# Substitutions in a minibinder against a CBS domain protein

The target is a CBS domain-containing protein from unclassified Candidatus Bipolaricaulota, and the sequence used may be one domain of it. The site combines an exposed strand, a neighbouring helix and several acidic loops.

Target sequence: MRVSEIMTKDITAVEREVPVRELIFILENAEMPNMPVVDEDGKLIGFISERDIIRAALPGYFEMLHSASFLPDMNQLAKKLAQIADDPIEKYMHREVYYVTEDDDDLRAAELIIREGVKNLPVVDHEGRLVGRVRRIDLLRHFL

Starting binder, 71 residues: DFEERSKELIKKVEEAKKEGKRVIVVVTSFSEETLDFYKRFKKKLRELDLNVVFAFLNPPKGKDFEVLPIN

Computed backbone of the complex, before any changes:
């Protein structure tokens, strides 16, 4: 079957110039851990997550958690978040994107969902515009 | 119509900005008509020096465009 036959046409995404402050509000309201990032033509250009924002505010934070002497300073985190809050998410987004096209088959979509460990696989058209998603649950229903 | 719909949305953006709020304009579809409106509206907001943030959210919570004041 083609991706176009199983995909959900609903779209959730943000523009690359969205400030970090607004992204956090959007992520909370969308209840999504990751957000596709699009340009002004709707083309998929990246992904951004809560984890990316933490890395931006505190470089090396996750690496330092292994230290027995590491004591996180929550005032430092708050200060760093305030410093980047008005930065565009483009500064912190992942530019290497994963996706399928409407013409790809269901097995290609399944492979990427498993490999990337994601619940939602972006679907783009032939010009790279975000047109939908394949949900992990869509594949489970399709194969059963 | 673009002029009538954009005028209504602009009033909401201006009202929120006057109150010192930040504004997110939510777009609830990627239809050709909606994207055309979005591009024209974004351009018009820039001409008026009205800075807003656009987000594309699903499922739709109302009309194709929603002005969401925050902070």

All structures and outcomes here are computed, not measured, so real binding may differ. Every substitution is in the binder, and each variant is made from the best design so far and compared with it.

## The second helix and second strand

What does Tyr38→Leu/Phe56→Arg do to the starting design?

It gives a poorer predicted binder. In the binder's second helix, Tyr38 hydrogen-bonds to target Glu15, while Phe56 in its second strand lies against target Ala13 and Val38. Leucine cannot make that bond, and arginine brings charge to a nonpolar patch. Either could matter, but the variant has no reliable placement on the target.

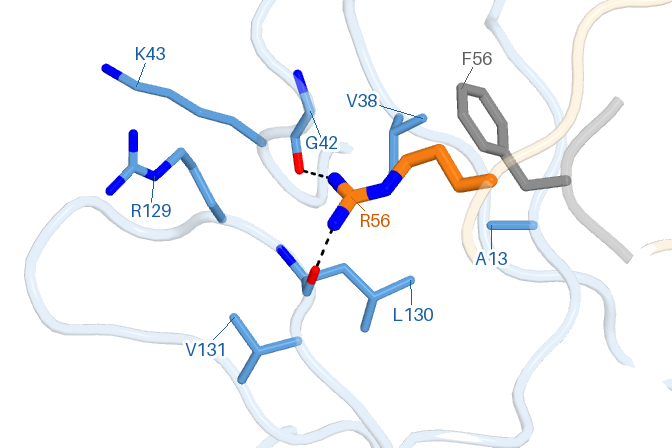
Phe56→Arg near target Ala13, Val38 and Leu130, with the old side chain gray, the new one orange and target residues blue. Throughout, dashed lines are the polar contacts of just the one model drawn; the text counts only contacts that most of the models share.

How does Lys39→Arg/Lys42→Ile fare?

Predicted binding is poorer. Both lysines form salt bridges from the second helix, Lys39 to target Asp41 and Lys42 to target Glu15 and Glu17. Arginine keeps the charge and isoleucine removes it, but with no dependable model of the complex, their effects cannot be separated.

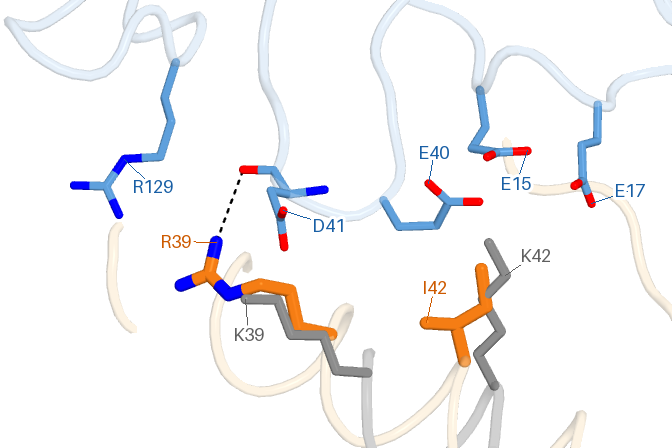
Lys39→Arg/Lys42→Ile with target Glu15, Glu17 and Asp41.

What about Val53→Trp/Ala55→Ile?

This is also a poorer predicted binder. On the second strand, Val53 rests against target Val18, Pro19 and Glu22, and Ala55 against target Ile26. Both replacements are larger and hydrophobic, but where they would sit is uncertain, and the old contacts do not explain the loss.

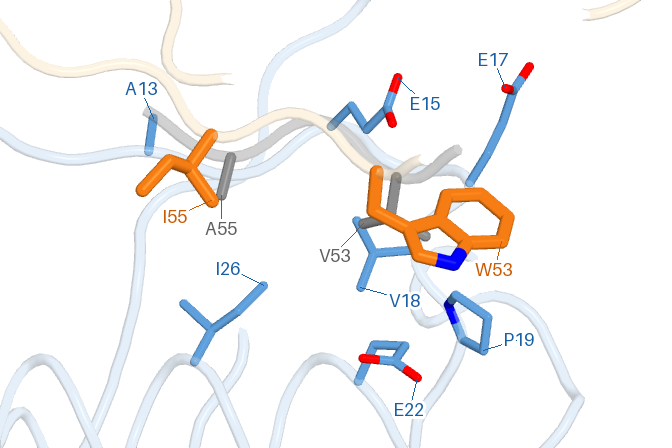
Val53→Trp/Ala55→Ile with target Val18, Pro19, Glu22 and Ile26.

What follows from Phe56→Leu/Leu57→Ile?

The variant is a comparable predicted binder and is not kept. Leu56 retains the backbone hydrogen bond to target Ala13 and touches target Val14 in place of Val38. In the following loop, Ile57 settles against target Ile11, which Leu57 only grazed. The binder shifts, gaining contact with target Asp41 and Gly42 while its Ile24 leaves target Phe25 and Ile26, so gains and losses may cancel.

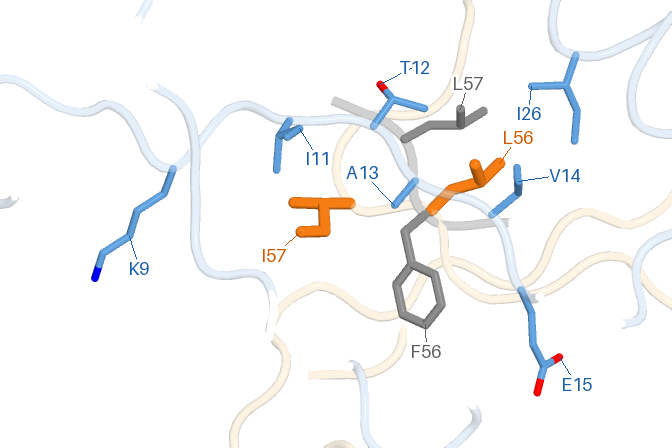
Phe56→Leu/Leu57→Ile with target Ile11, Ala13 and Val14.

Does Lys39→Met/Arg46→Gln change the prediction?

Yes, to a poorer predicted binder. Methionine cannot reproduce the salt bridge from Lys39 to target Asp41, and Arg46 was only just within reach of target Glu17. The new placement is uncertain, but taking positive charge from a helix that faces acidic loops is a plausible cost.

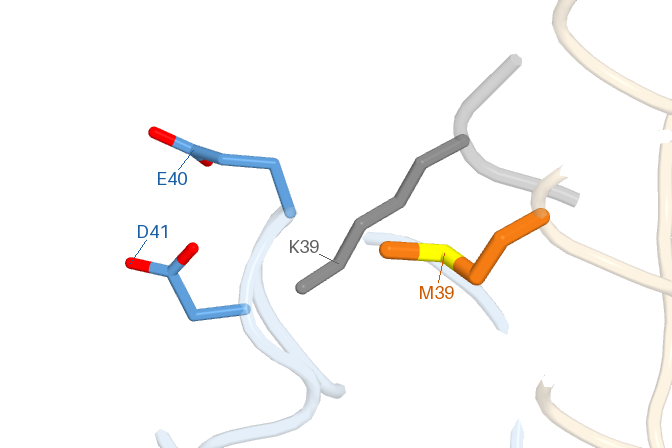
Lys39→Met with target Glu40 and Asp41.

And Tyr38→Glu/Arg46→Val?

Predicted binding again comes out poorer, with no trustworthy arrangement of the chains. Glutamate replaces the tyrosine bonded to target Glu15 with a charge that could repel it. Valine also removes the positive charge near target Glu17.

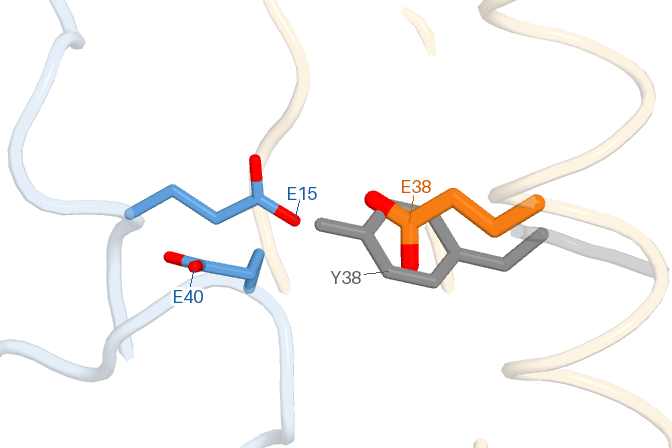
Tyr38→Glu with target Glu15 and Glu40.

## Strands, loops and the helical face

What happens with Phe54→Gln/Leu68→Pro?

The result is a poorer predicted binder. Phe54 on the second strand lies against target Glu15, and Leu68 on the third against target Phe25. Glutamine gives up the aromatic surface, and proline can disrupt a strand, though the modelled complex is too uncertain to confirm either cause.

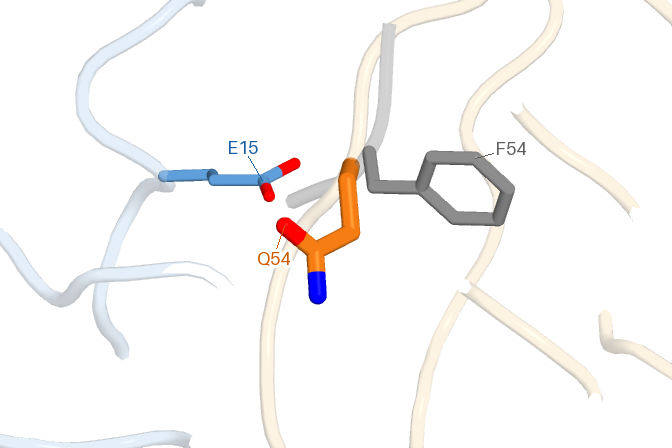
Phe54→Gln with target Glu15.

How does Lys39→His/Lys42→His compare?

It is a poorer predicted binder and cannot be placed reliably. Histidine is shorter than lysine and mostly uncharged at neutral pH, so it is unlikely to sustain the salt bridges to target Asp41, Glu15 and Glu17.

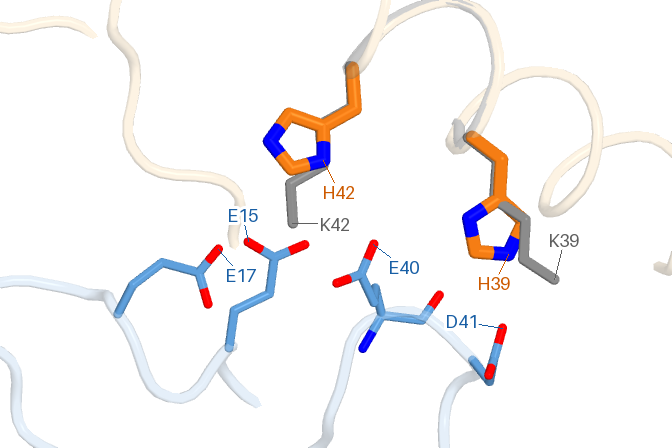
Lys39→His/Lys42→His, laid onto the earlier design's pose, with target Glu15, Glu17 and Asp41.

What comes of Lys42→Asn/Val53→Arg?

Predicted binding is poorer. Asparagine removes the charge facing target Glu15 and Glu17, while arginine adds one where valine met target Val18, Pro19 and Glu22. Arginine could in principle pair with a glutamate there, but no convincing complex emerges.

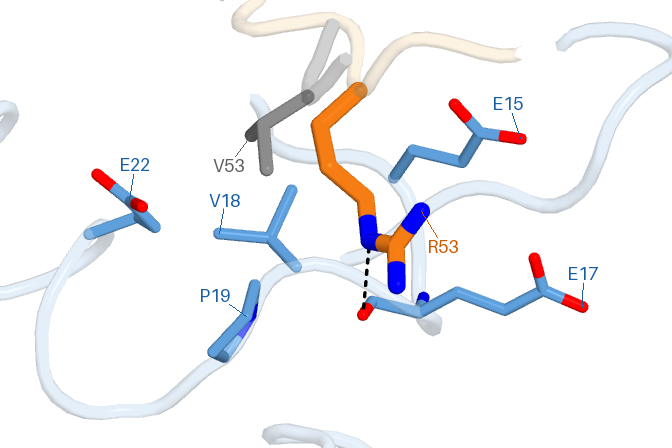
Val53→Arg with target Glu17, Val18, Pro19 and Glu22.

What is the effect of Arg22→His/Phe30→Tyr?

These loop substitutions make a poorer predicted binder. Arg22 forms salt bridges with target Glu22 and Asp86, despite lying near the like charge of target Arg21, and Phe30 rests on target Ile11 and Leu130. Histidine probably loses the bridges, and tyrosine adds a hydroxyl beside nonpolar residues. The new contacts are unresolved.

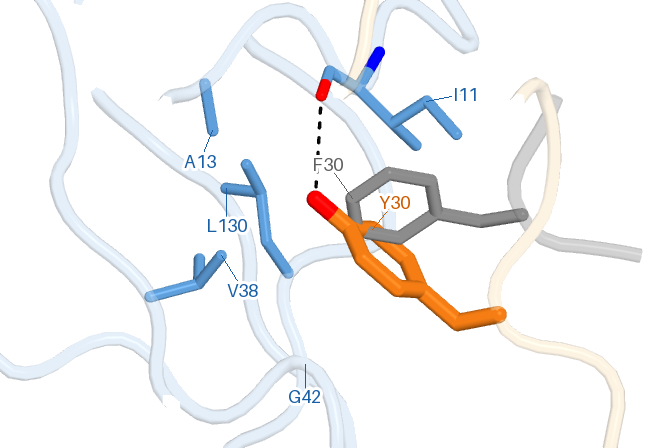
Phe30→Tyr with target Ile11, Val38 and Leu130.

Where does Asn58→Glu/Ile70→Glu lead?

It leads to a poorer predicted binder with an uncertain position. Asn58 lies in a loop against target Asp10, which could repel a glutamate. Ile70 on the third strand covers target Phe25, a job ill suited to a charged side chain.

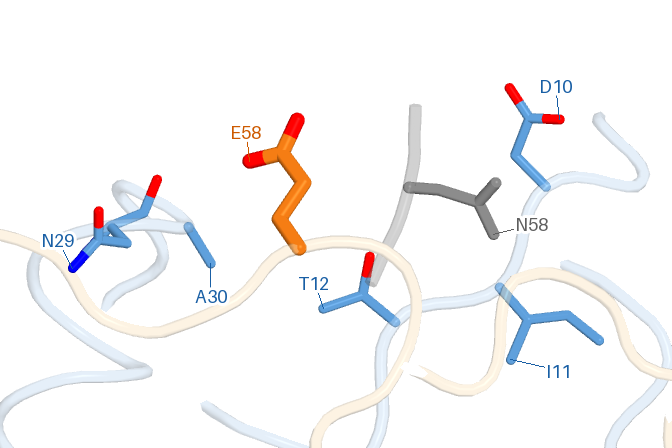
Asn58→Glu, laid onto the earlier design's pose, with target Asp10, Ile11 and Thr12.

What does Phe30→Leu/Tyr38→Leu do?

It too yields a poorer predicted binder, with no dependable placement. Leu30 keeps the nonpolar character that phenylalanine offered target Ile11 and Leu130, though in a different shape. Leu38 again lacks the hydroxyl that bonded to target Glu15, which may be the shared weakness of the variants altering Tyr38.

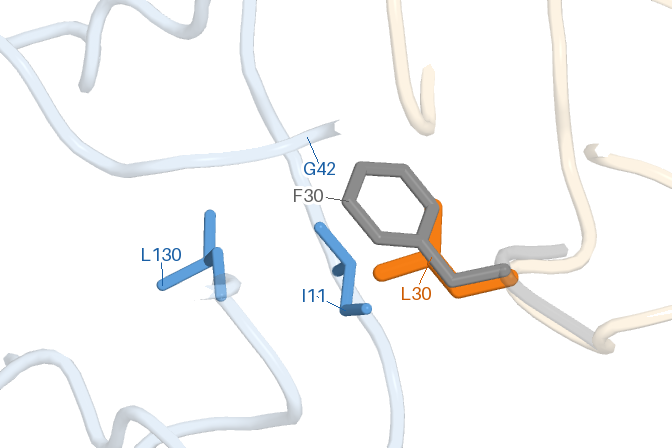
Phe30→Leu, laid onto the earlier design's pose, with target Ile11, Gly42 and Leu130.

How about Lys42→Gly/Val53→Ala?

This is a roughly equal predicted binder and is not kept. Glycine gives up the salt bridges to target Glu15 and Glu17, and alanine offers less surface to target Val18, Pro19 and Glu22. These losses do not explain the level result, and the placement is unreliable. Even so, it cautions against treating Lys42 as indispensable.

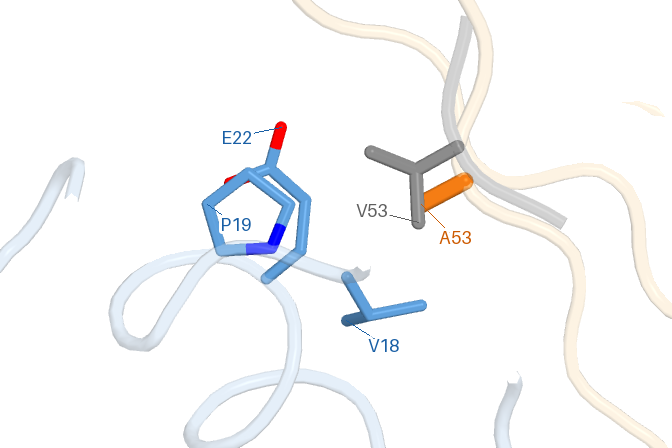
Val53→Ala with target Val18, Pro19 and Glu22.

## The loop at position 30 and the rest of the interface

How does Phe30→Lys/Lys42→Val turn out?

It is a poorer predicted binder. A charge replaces the ring that lay on target Ile11 and Leu130, and a nonpolar residue replaces the lysine facing target Glu15 and Glu17. Both look chemically mismatched, although the modelled complex is too doubtful to show it.

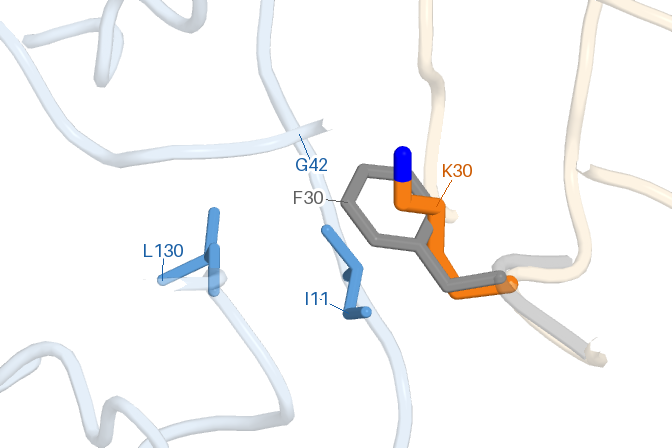
Phe30→Lys, laid onto the earlier design's pose, with target Ile11, Gly42 and Leu130.

What about Phe30→Glu/Leu68→Ser?

Predicted binding is poorer, and the binder finds no clear position. Phe30 covered target Ile11 and Leu130, and Leu68 covered target Phe25. Polar replacements would probably shield these hydrophobic surfaces less well.

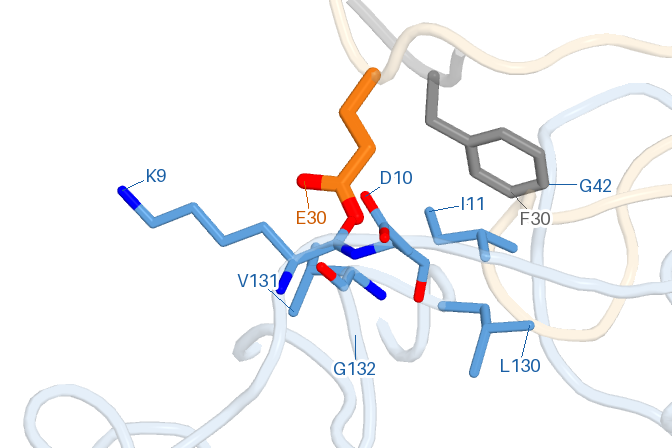
Phe30→Glu with target Asp10, Ile11 and Leu130.

What happens with Phe30→Met/Val53→Tyr?

The variant is a better predicted binder and becomes the best design so far. Met30 stays on target Ile11 and meets target Val38 instead of Leu130, perhaps helped by its flexible nonpolar chain. Tyr53 keeps valine's contacts and also reaches target Glu17.

Elsewhere, binder Glu32 gains a salt bridge to target Arg129, and the backbone of binder Phe54 hydrogen-bonds to target Glu15, although binder Tyr38 stops packing against that glutamate. Neither substitution can be credited alone.

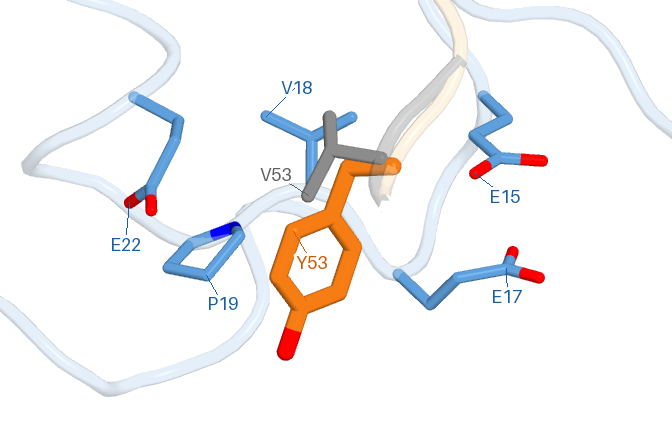
Val53→Tyr with target Glu17, Val18, Pro19 and Glu22.

With Met30 carried forward, what does Tyr53→Ser/Ala55→Val do?

It makes a far better predicted binder, which is now the best design so far. Ser53 trades tyrosine's broad packing for a hydrogen bond to target Glu22. Val55 keeps alanine's contact with target Ile26 and extends to target Thr12.

The binder shifts, bringing its Met30 against target Gly42 and Arg129. Its Arg22 moves away from the like charge of target Arg21 and onto target Phe25, while its Ile24 leaves target Glu22. Together, serine and valine may let the strand seat more closely, but their shares are unknown.

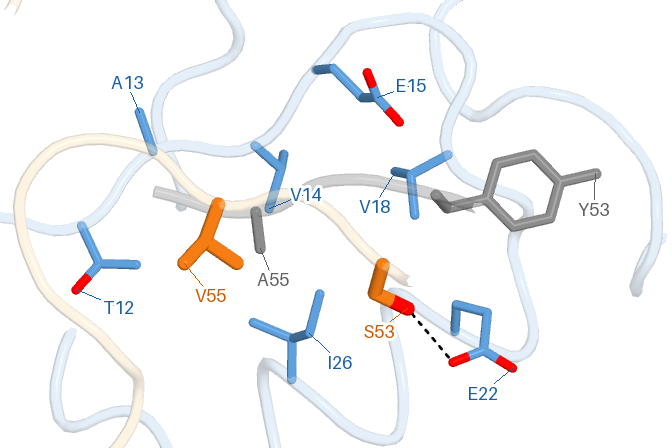
Tyr53→Ser/Ala55→Val with target Thr12, Glu22 and Ile26.

How does Tyr38→Leu/Gly62→Asp fare in that design?

It is a far poorer predicted binder, with no reliable placement, and is dropped. Tyr38 was hydrogen-bonded to target Glu15 and packed against target Glu40, and leucine cannot supply the bond. Gly62 only brushed target Asn29, but aspartate could restrict its loop, so Tyr38 may not account for the whole loss.

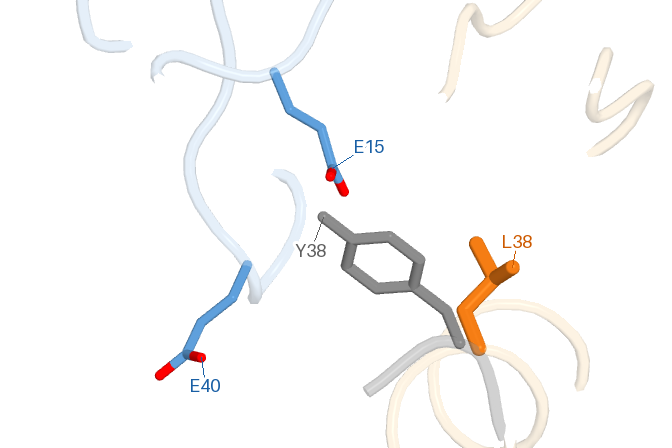
Tyr38→Leu with target Glu15 and Glu40.

## What this target wants from a binder

The best design overall carries Phe30→Met/Val53→Ser/Ala55→Val. It is a far better predicted binder than the start, and its interface is modelled with confidence.

Final sequence: DFEERSKELIKKVEEAKKEGKRVIVVVTSMSEETLDFYKRFKKKLRELDLNVSFVFLNPPKGKDFEVLPIN

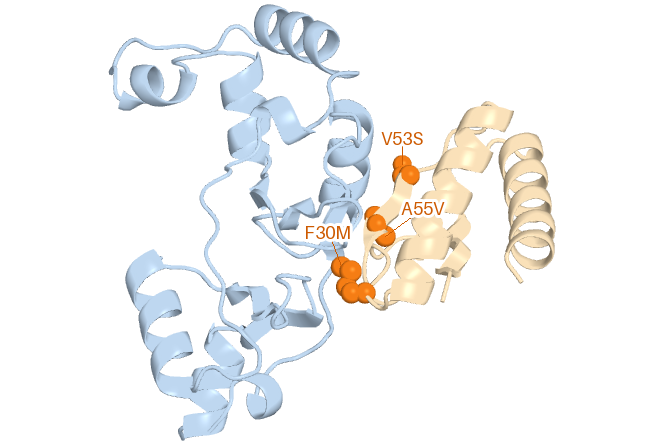
The final complex, with the target pale blue, the binder pale orange and side chains that differ from the start as orange spheres.

The predictions favor a binder strand laid along the target's exposed strand, with backbone hydrogen bonds from binder Phe56 to target Ala13 and from binder Asn58 to target Ile11. Small, polar Ser53 bonds to target Glu22, and compact, nonpolar Val55 meets target Thr12 and Ile26. Position 56 appears to suit a hydrophobic residue, and binder Leu57 covers target Ile11, Leu130 and Val131.

Facing the acidic surface, they favor a hydrogen-bonding aromatic at binder position 38 and lysine at 39, opposite target Glu15 and Asp41 respectively. Binder Lys42 and Arg46 add salt bridges to target Glu17, though the need for Lys42 is less certain.

Around the edges, the preferred design has flexible, nonpolar Met30 against target Leu130. Binder Arg22, Glu32 and Lys61 pair with the opposite charges of target Glu22, Arg129 and Glu31, and binder Phe65 covers target Phe25.

The predictions argue against replacing Tyr38 or Lys39, putting charge at binder positions 30 or 56, and placing acidic residues beside the target's own. Because every variant changes a pair of residues, these preferences for individual positions remain inferences.